Designing a nanobody against a heavy-metal-associated domain

The target is a heavy-metal-associated domain-containing protein from Candidatus Fermentithermobacillaceae bacterium.

Target sequence, possibly one domain of the protein: MKAQTYMLQDLNCPNCAAKLQKAVAGLPGVSEARVSFGTGALNVQFDEAVLDEQKIKDTVRKFNLEILTVLPGRAK

Starting nanobody (VHH), numbered sequentially along the chain: QVQLVESGGGLVQPGGSLRLSCAASGSFSSMDVVGWYRQAPGEQRESVASMIDGDVFLYADSVKGRFTISRDNAKNTVALQMNSLKPEDTAVYYCHAIRFLEFNQVHYWGQGTQVTVSS

Structure prediction before any mutation:
Amino acid sequence: MKAQTYMLQDLNCPNCAAKLQKAVAGLPGVSEARVSFGTGALNVQFDEAVLDEQKIKDTVRKFNLEILTVLPGRAK
Amino acid sequence: QVQLVESGGGLVQPGGSLRLSCAASGSFSSMDVVGWYRQAPGEQRESVASMIDGDVFLYADSVKGRFTISRDNAKNTVALQMNSLKPEDTAVYYCHAIRFLEFNQVHYWGQGTQVTVSS
């Protein structure tokens, strides 16, 4: 399991944040996905053996959002 | 406990069409995400199409313009219309649903239906 935090640009809509969260949670290999609207952070816990991180980034881009920074996430 | 059952798979020639259907023992309208995945032999399961909250639609790039996901609330089914099928679409197709609860995310999977595209 790997945990990553993706800091997003221009996350201006709480409904968009909720839908992005649901889309990322639906990727095979994701055990947890949380989007914090206030900070613009997407926190993902996923199995690297199942999911290539690039698919998470691709999903974010489908919502017309940009990733500013990738930080280590909190392990659970 | 929700059970998902796929139907509509089969053998079809390249360029042909199939319509997959997924029935659920619970209501699809209560699911936050419904969708279709596929898995070819020796490959990992990949997302094909998803419907989020009934109004956001995501498709794999390889199927855009050819596949359409839809939901029929009266029949409590989710469908995948597959047009212009190619041999590379050959896979087992799985119905998938997610319900978000306060502290967890519950995933439901069907048993799969085989789609074979071959001349």
């Amino acid at each position: 399991m790997k945990a990553q935090t993706y800091m997003l640009q221009d996350l201006n809509c709480p409904n968009c944040a909720a839908k992005l969260q649901k889309a990322v949670a639906g990727l095979p290999g994701v055990s947890e996905a949380r989007v914090s609207f206030g900070t613009g952070a997407l926190n993902v816990q996923f199995d690297e053996a199942v999911l290539d991180e690039q698919k998470i980034k691709d999903t974010v881009r489908k919502f017309n959002l940009e990733i500013l920074t990738v930080l280590p996430g909190r392990a659970k | 406990q929700v059970q998902l059952v796929e139907s509509g798979g089969g053998l079809v020639q390249p360029g042909g069409s199939l319509r997959l259907s997924c029935a659920a023992s619970g209501s699809f309208s209560s699911m936050d995400v419904v969708g279709w995945y596929r898995q070819a032999p020796g490959e990992q399961r990949e997302s094909v199409a998803s419907m989020i909250d009934g109004d956001v639609f995501l498709y794999a790039d390889s199927v855009k313009g050819r596949f359409t996901i839809s939901r029929d609330n009266a029949k409590n089914t989710v469908a995948l219309q597959m047009n212009s099928l190619k041999p590379e679409d050959t896979a087992v197709y799985y119905c998938h649903a997610i319900r978000f609860l306060e502290f967890n995310q519950v995933h439901y999977w069907g048993q799969g239906t085989q789609v074979t595209v071959s001349s």

All structures and binding effects described here are computer predictions, not laboratory measurements.

The first mutant combines D32->Q + I98->N + F103->E, one change in the binder's CDR1 loop and two in CDR3. The starting design has no reliable placement on the target, so the old residues have no contacts to speak of. Computed binding stays about level, and the start remains the current lead. The mutant cannot be placed reliably either, which leaves no structural basis for judging the three changes.

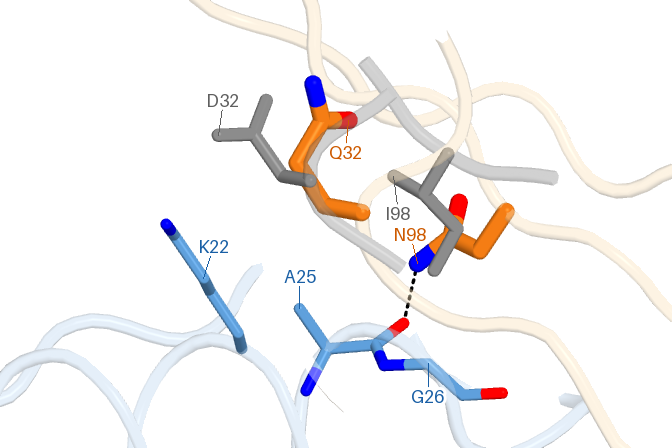
I98->N and D32->Q, with old side chains in gray, new ones in orange, and target K22, A25 and G26 in blue. Only one of the repeated predictions is pictured each time, with dashes for its possible hydrogen bonds; the description keeps to bonds found in a majority of the models.

H107->F replaces a CDR3 histidine that likewise has no established partner. This mutant outperforms the start in silico and becomes the current lead. The binder now takes a defined position, with F107 resting against target S31. A less polar ring may sit more comfortably on this patch and help settle the loop.

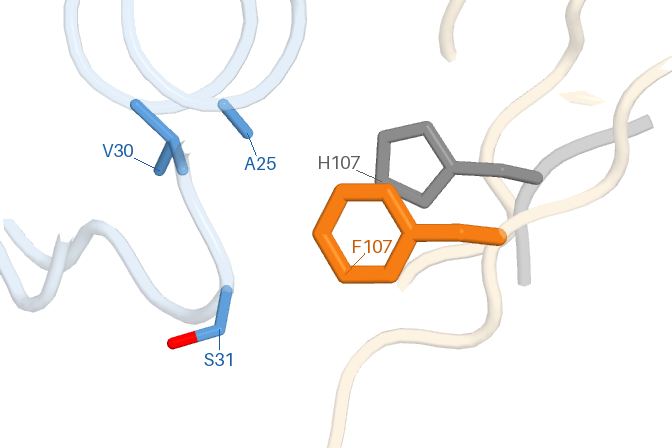
H107->F, shown with target A25, V30 and S31.

V33->G removes a CDR1 side chain that lies against K22, a lysine in a target helix. Computed binding goes down sharply, and V33 stays. The model no longer finds a convincing way to dock the binder. Glycine offers nothing to the lysine's hydrocarbon stem and also loosens the backbone, and either effect could be responsible.

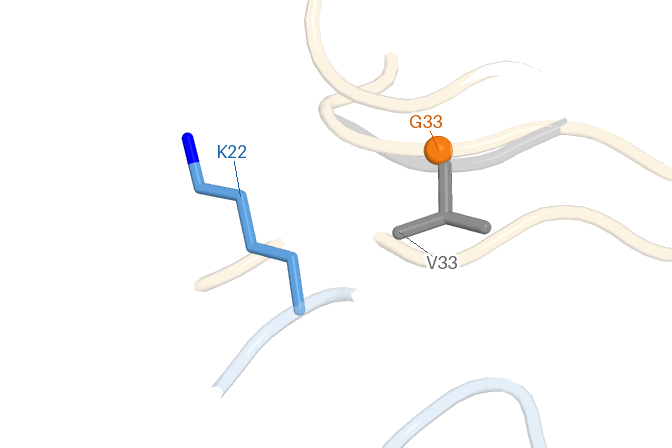
V33->G overlaid on the earlier pose, with target K22.

Next door, D32->S changes an aspartate that both touches target K22 and forms a salt bridge with it. In silico the mutant underperforms the current lead by a wide margin. Its position on the target becomes uncertain, probably because serine can hydrogen bond but has no negative charge to pair with the lysine.

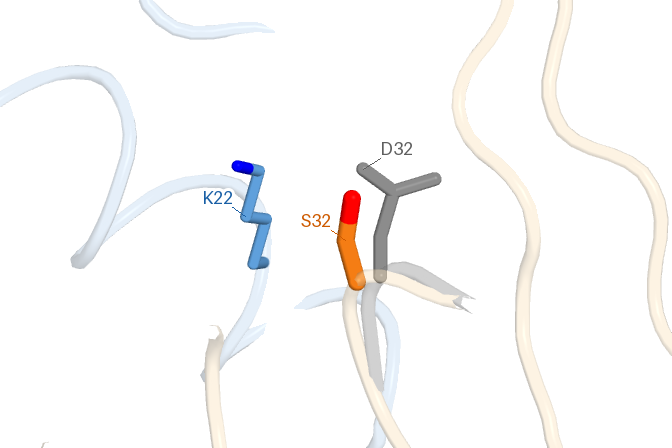
D32->S, shown with target K22.

V56->L + Y59->F + I98->K alters three contact points. In CDR2, V56 lies against target K19 and the backbone of Y59 hydrogen bonds to target K62, while I98 in CDR3 meets target A25. Computed binding drops steeply, and none of the changes is kept. No dependable complex emerges. A lysine at binder position 98 would bring positive charge to a nonpolar spot on a lysine-bearing helix, but its effect cannot be separated from the other two.

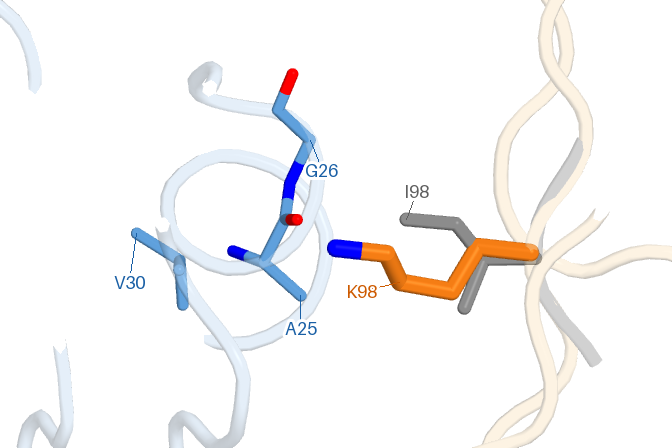
I98->K overlaid on the earlier pose, with target A25, G26 and V30.

F107->S swaps the ring resting on target S31 for a small polar side chain. The mutant badly underperforms the current lead in silico. The defined placement that came with phenylalanine disappears. Since neither serine nor histidine supports it in this background, that arrangement seems to need a large nonpolar surface here.

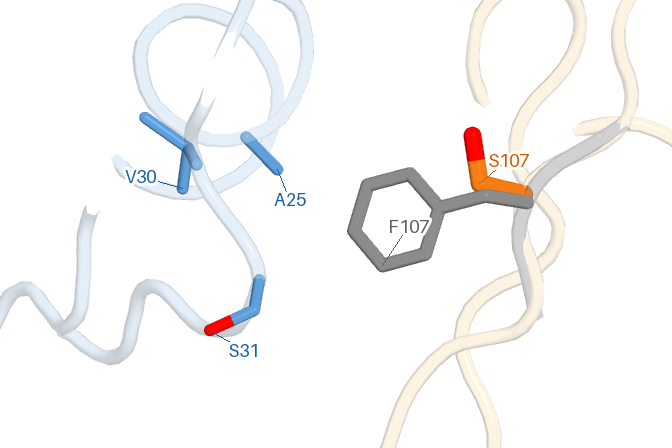
F107->S overlaid on the earlier pose, with target A25, V30 and S31.

D32->G takes away the whole side chain that pairs with target K22. Computed binding goes down, though less severely than with serine, and aspartate is retained. Again the binder has no settled position. The missing charge is a likely common cause, but the contacts do not explain why glycine costs less.

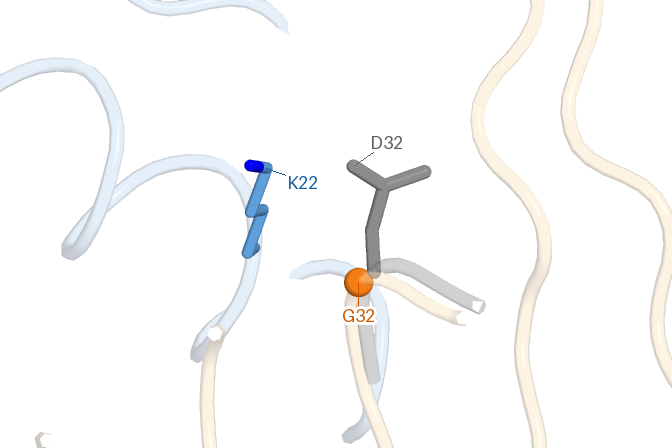
D32->G, shown with target K22.

V56->T puts a hydroxyl in place of one methyl group of the valine touching target K19. Computed binding goes up, and the current lead now carries H107->F + V56->T. T56 keeps the contact with that lysine. Elsewhere, binder H96 comes up against target G26, and binder I52 loses touch with target K19. Threonine preserves the branched shape while adding polarity, which may suit a spot beside a charged side chain.

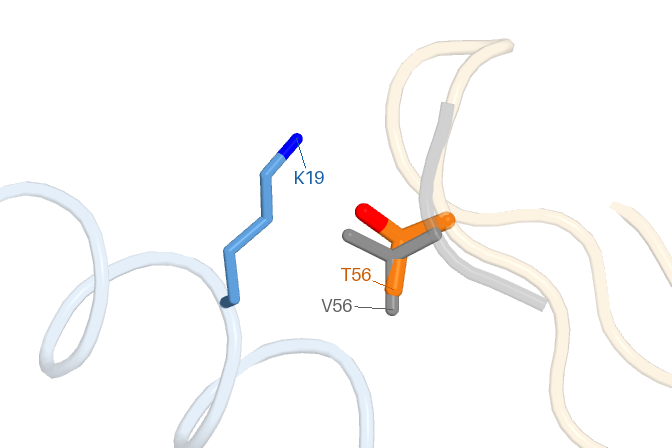
V56->T, shown with target K19.

D32->V places a branched hydrocarbon where aspartate forms its salt bridge to target K22. The mutant heavily underperforms the current lead in silico, and the model cannot dock it with confidence. Serine, glycine and valine differ in size and polarity but all lack a charge, which points to the carboxylate as the useful feature.

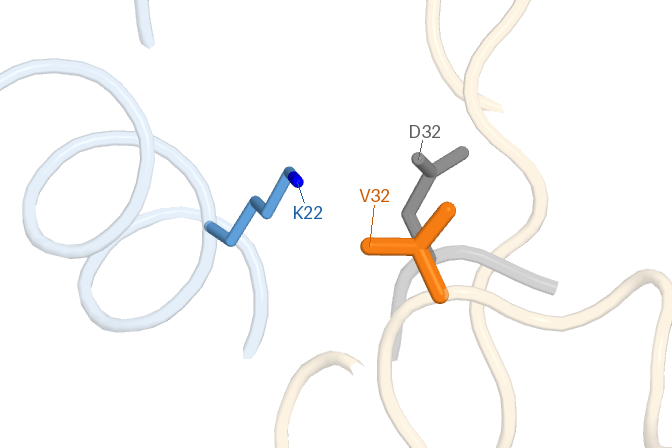
D32->V, shown with target K22.

R99->K + N104->G + Q105->P falls entirely within CDR3. R99 has no consistent partner, N104 only grazes target R34, and Q105 lies against target E32 while hydrogen bonding to the backbone of target A33. Computed binding goes far down, so the current lead stands. The mutant lacks a trustworthy placement. Q105 has the most contact to lose, although this combination alone cannot assign the blame.

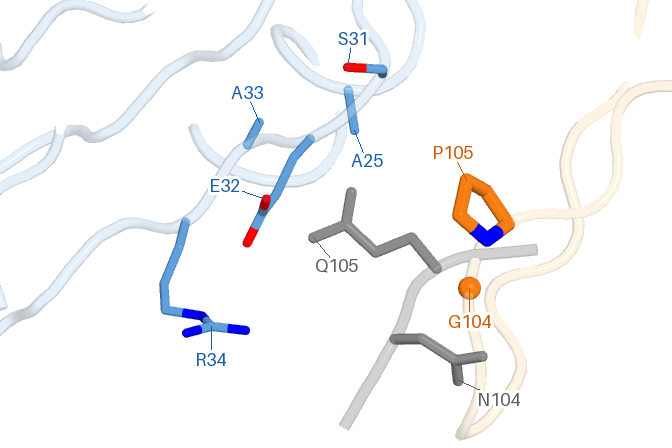
Q105->P and N104->G, shown with target S31, E32, A33 and R34.

Q105->P alone changes just the glutamine that reaches target E32 and A33. It underperforms the current lead severely in silico. Docking is again unresolved, so this one change is enough to upset the present arrangement. Proline cannot supply glutamine's side-chain hydrogen bond, and its ring restricts the backbone in a way that may not suit this loop position.

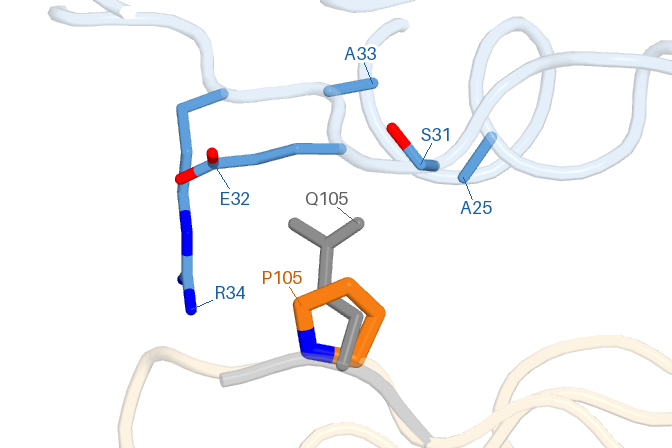
Q105->P overlaid on the earlier pose, with target S31, E32, A33 and R34.

F100->L shrinks a CDR3 residue whose ring spans target Q21, K22 and A25. Computed binding falls a long way, and the mutant is set aside. No clear complex is predicted. With the rest of the loop as it stands, leucine probably covers too little of the helix to replace the ring.

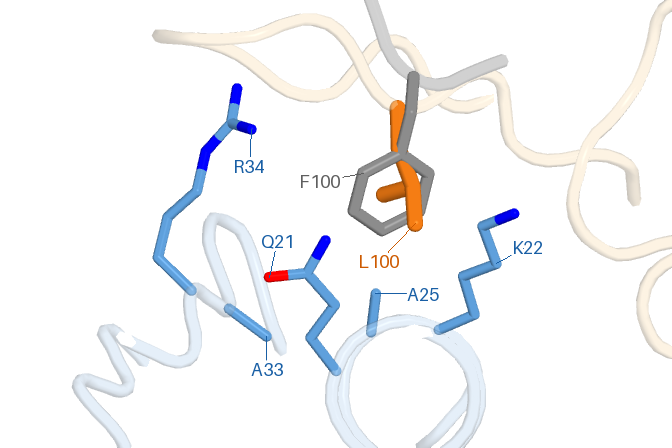
F100->L overlaid on the earlier pose, with target Q21, K22 and A25.

F100->L + Q105->V + F107->H changes three CDR3 contacts together: F100 on target Q21, K22 and A25, Q105 on target E32 and A33, and F107 on target V30 and S31. The combination outperforms the current lead in silico and replaces it, returning position 107 to its original histidine.

The binder shifts on the target. L100 touches target K22, V105 just brushes target A25, and H107 lightly meets target G26, L27 and P28. Binder I98 gains contact with target G26, and framework W109 with target P28. Meanwhile binder D32 stops packing against target K22, and binder Y37 gives up both its packing on target G26 and its hydrogen bond to that backbone. No single change can take the credit, but the shift may explain why F100->L, costly alone, is acceptable here. A position's preferences can depend on how the binder sits.

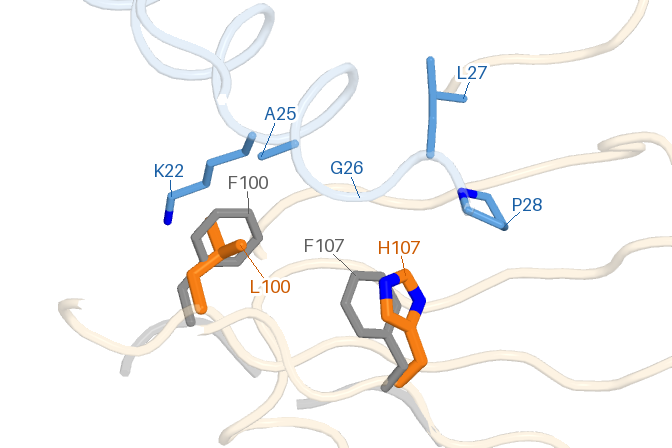
F100->L and F107->H, with the old binder overlaid on the new pose, beside target K22, A25, G26, L27 and P28.

I52->V trims one carbon from a CDR2 residue nestled among target K19, K22 and A23. Computed binding is essentially unchanged, and the current lead keeps isoleucine. Valine reaches the same partners, and binder T56 picks up a contact with target F63. Either branched side chain appears to fill the site adequately.

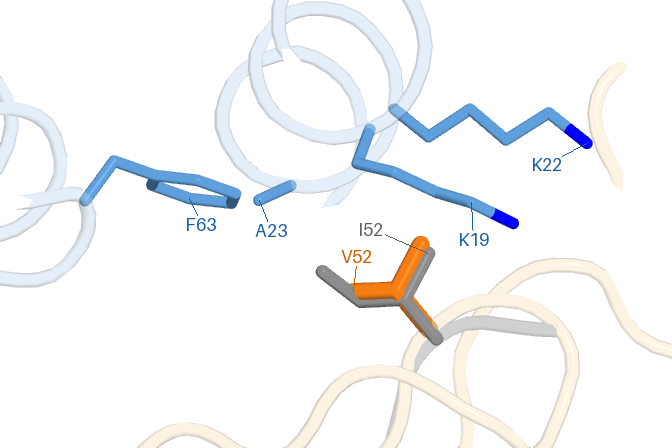
I52->V, shown with target K19, K22, A23 and F63.

D55->A replaces a CDR2 aspartate that forms a salt bridge with target K19. In silico, the mutant greatly underperforms the current lead. It has no well-defined position on the target. As at binder position 32, pairing an acid with a target lysine seems to help hold the binder in place.

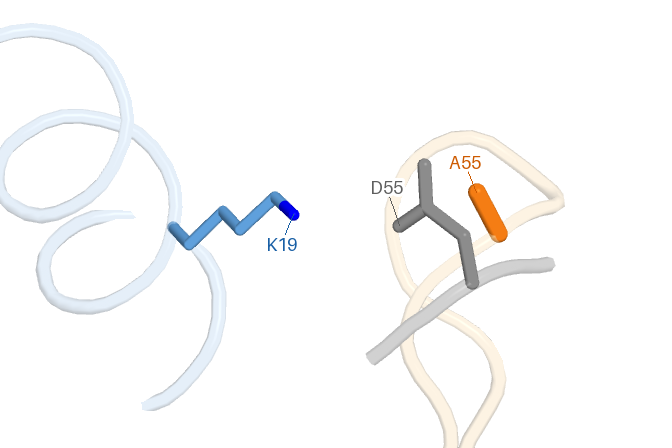
D55->A, shown with target K19.

I98->V shortens the CDR3 side chain lying on target G26. Computed binding rises, and this mutant becomes the current lead. V98 keeps that contact, while binder T56 now reaches target F63 and binder L100 reaches target A25. Glycine leaves the target backbone exposed, and a smaller side chain opposite it may let neighboring residues settle closer.

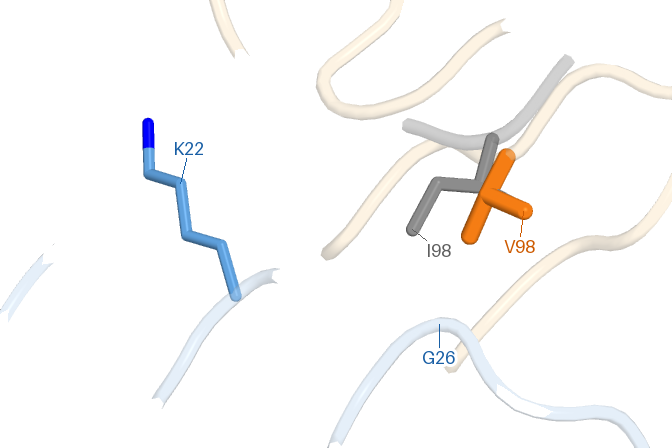
I98->V, shown with target K22 and G26.

I52->V + N104->G + V105->P spans CDR2 and CDR3. I52 contacts target K19, K22 and A23, N104 has no regular partner, and V105 only skims target A25, V30 and S31. The mutant outperforms the current lead in silico, and all three changes carry forward.

V52 keeps the same partners, G104 makes no lasting contact, and P105 sits against target S31. Because I52->V made little difference earlier, the glycine and proline may be shaping a favorable turn, though neither is isolated here. Both appeared in a poor mutant before the binder shifted, when proline displaced a hydrogen-bonding glutamine. This time it replaces a loosely engaged valine.

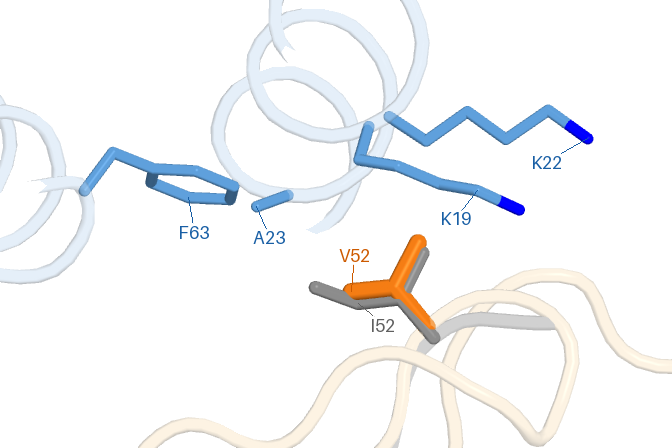
I52->V, shown with target K19, K22, A23 and F63.

In D53->T + L58->D + P105->S, the old aspartate lies against target K19 and K22 and forms salt bridges with both, the leucine rests on target K62 and F63, and the proline touches target S31. Computed binding goes down drastically, and the changes are dropped. The model cannot settle on a complex. Lost charge pairing, an acid at a hydrophobic contact and a looser loop could each contribute.

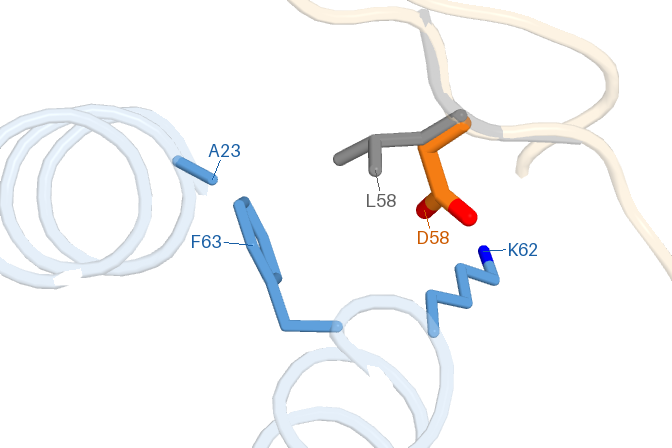
L58->D overlaid on the earlier pose, with target A23, K62 and F63.

L100->W enlarges the side chain lying on target K22 and A25. The mutant underperforms the current lead by a large margin in silico. W100 retains target A25 but not K22, and binder P105 parts from target S31. The bulky indole probably fits poorly in this arrangement and displaces CDR3.

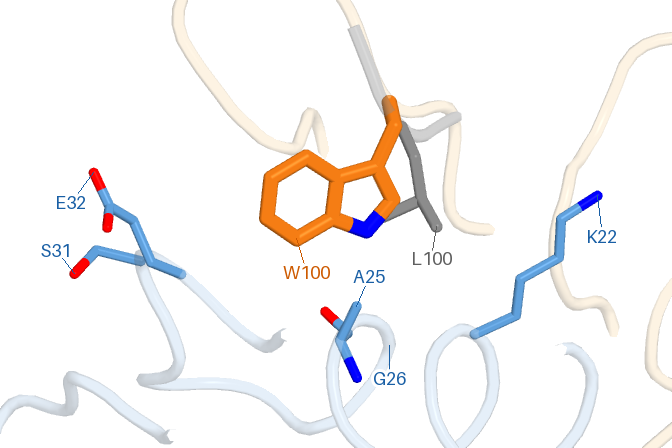
L100->W, shown with target K22, A25, G26, S31 and E32.

The best design overall differs from the start by I52->V + V56->T + I98->V + F100->L + N104->G + Q105->P. It far outperforms the start in silico, and its interface is predicted with confidence.

Final sequence: QVQLVESGGGLVQPGGSLRLSCAASGSFSSMDVVGWYRQAPGEQRESVASMVDGDTFLYADSVKGRFTISRDNAKNTVALQMNSLKPEDTAVYYCHAVRLLEFGPVHYWGQGTQVTVSS

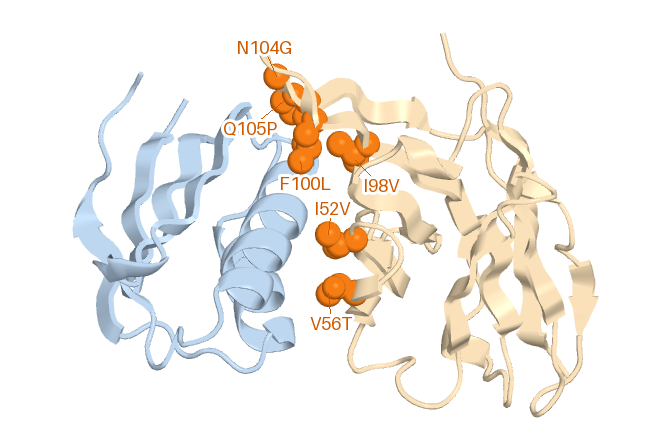
The final complex, with the target in pale blue, the binder in pale orange, and side chains that differ from the start as orange spheres.

Against this target, the predictions favor acidic side chains facing the helix lysines. Binder D32 pairs with target K22, D55 with target K19, and D53 with both. Every mutant that removes one of these acids from a docked lead lowers computed binding, although D53 is changed only in combination. Around those charges, the model favors valine or isoleucine at binder position 52 against target K19, K22 and A23, threonine at 56 against target K19 and F63, and a hydrophobic leucine at 58 against target K62 and F63.

In CDR3, the final predicted pose favors compact nonpolar residues: V98 on target G26, L100 on target K22 and A25, and P105, preceded by glycine, on target S31. The binder's aromatic Y37, H107 and W109 gather around target P28.

The predictions argue against neutralizing the aspartates, and against glycine at binder position 33, tryptophan at 100 or serine at 107. Charges at binder positions 58 and 98 are also suspect, on the weaker evidence of combined changes. Positions 100, 105 and 107 are best chosen together, since leucine at 100 and proline at 105 each sharply lower computed binding in the earlier pose, yet both belong to the best design.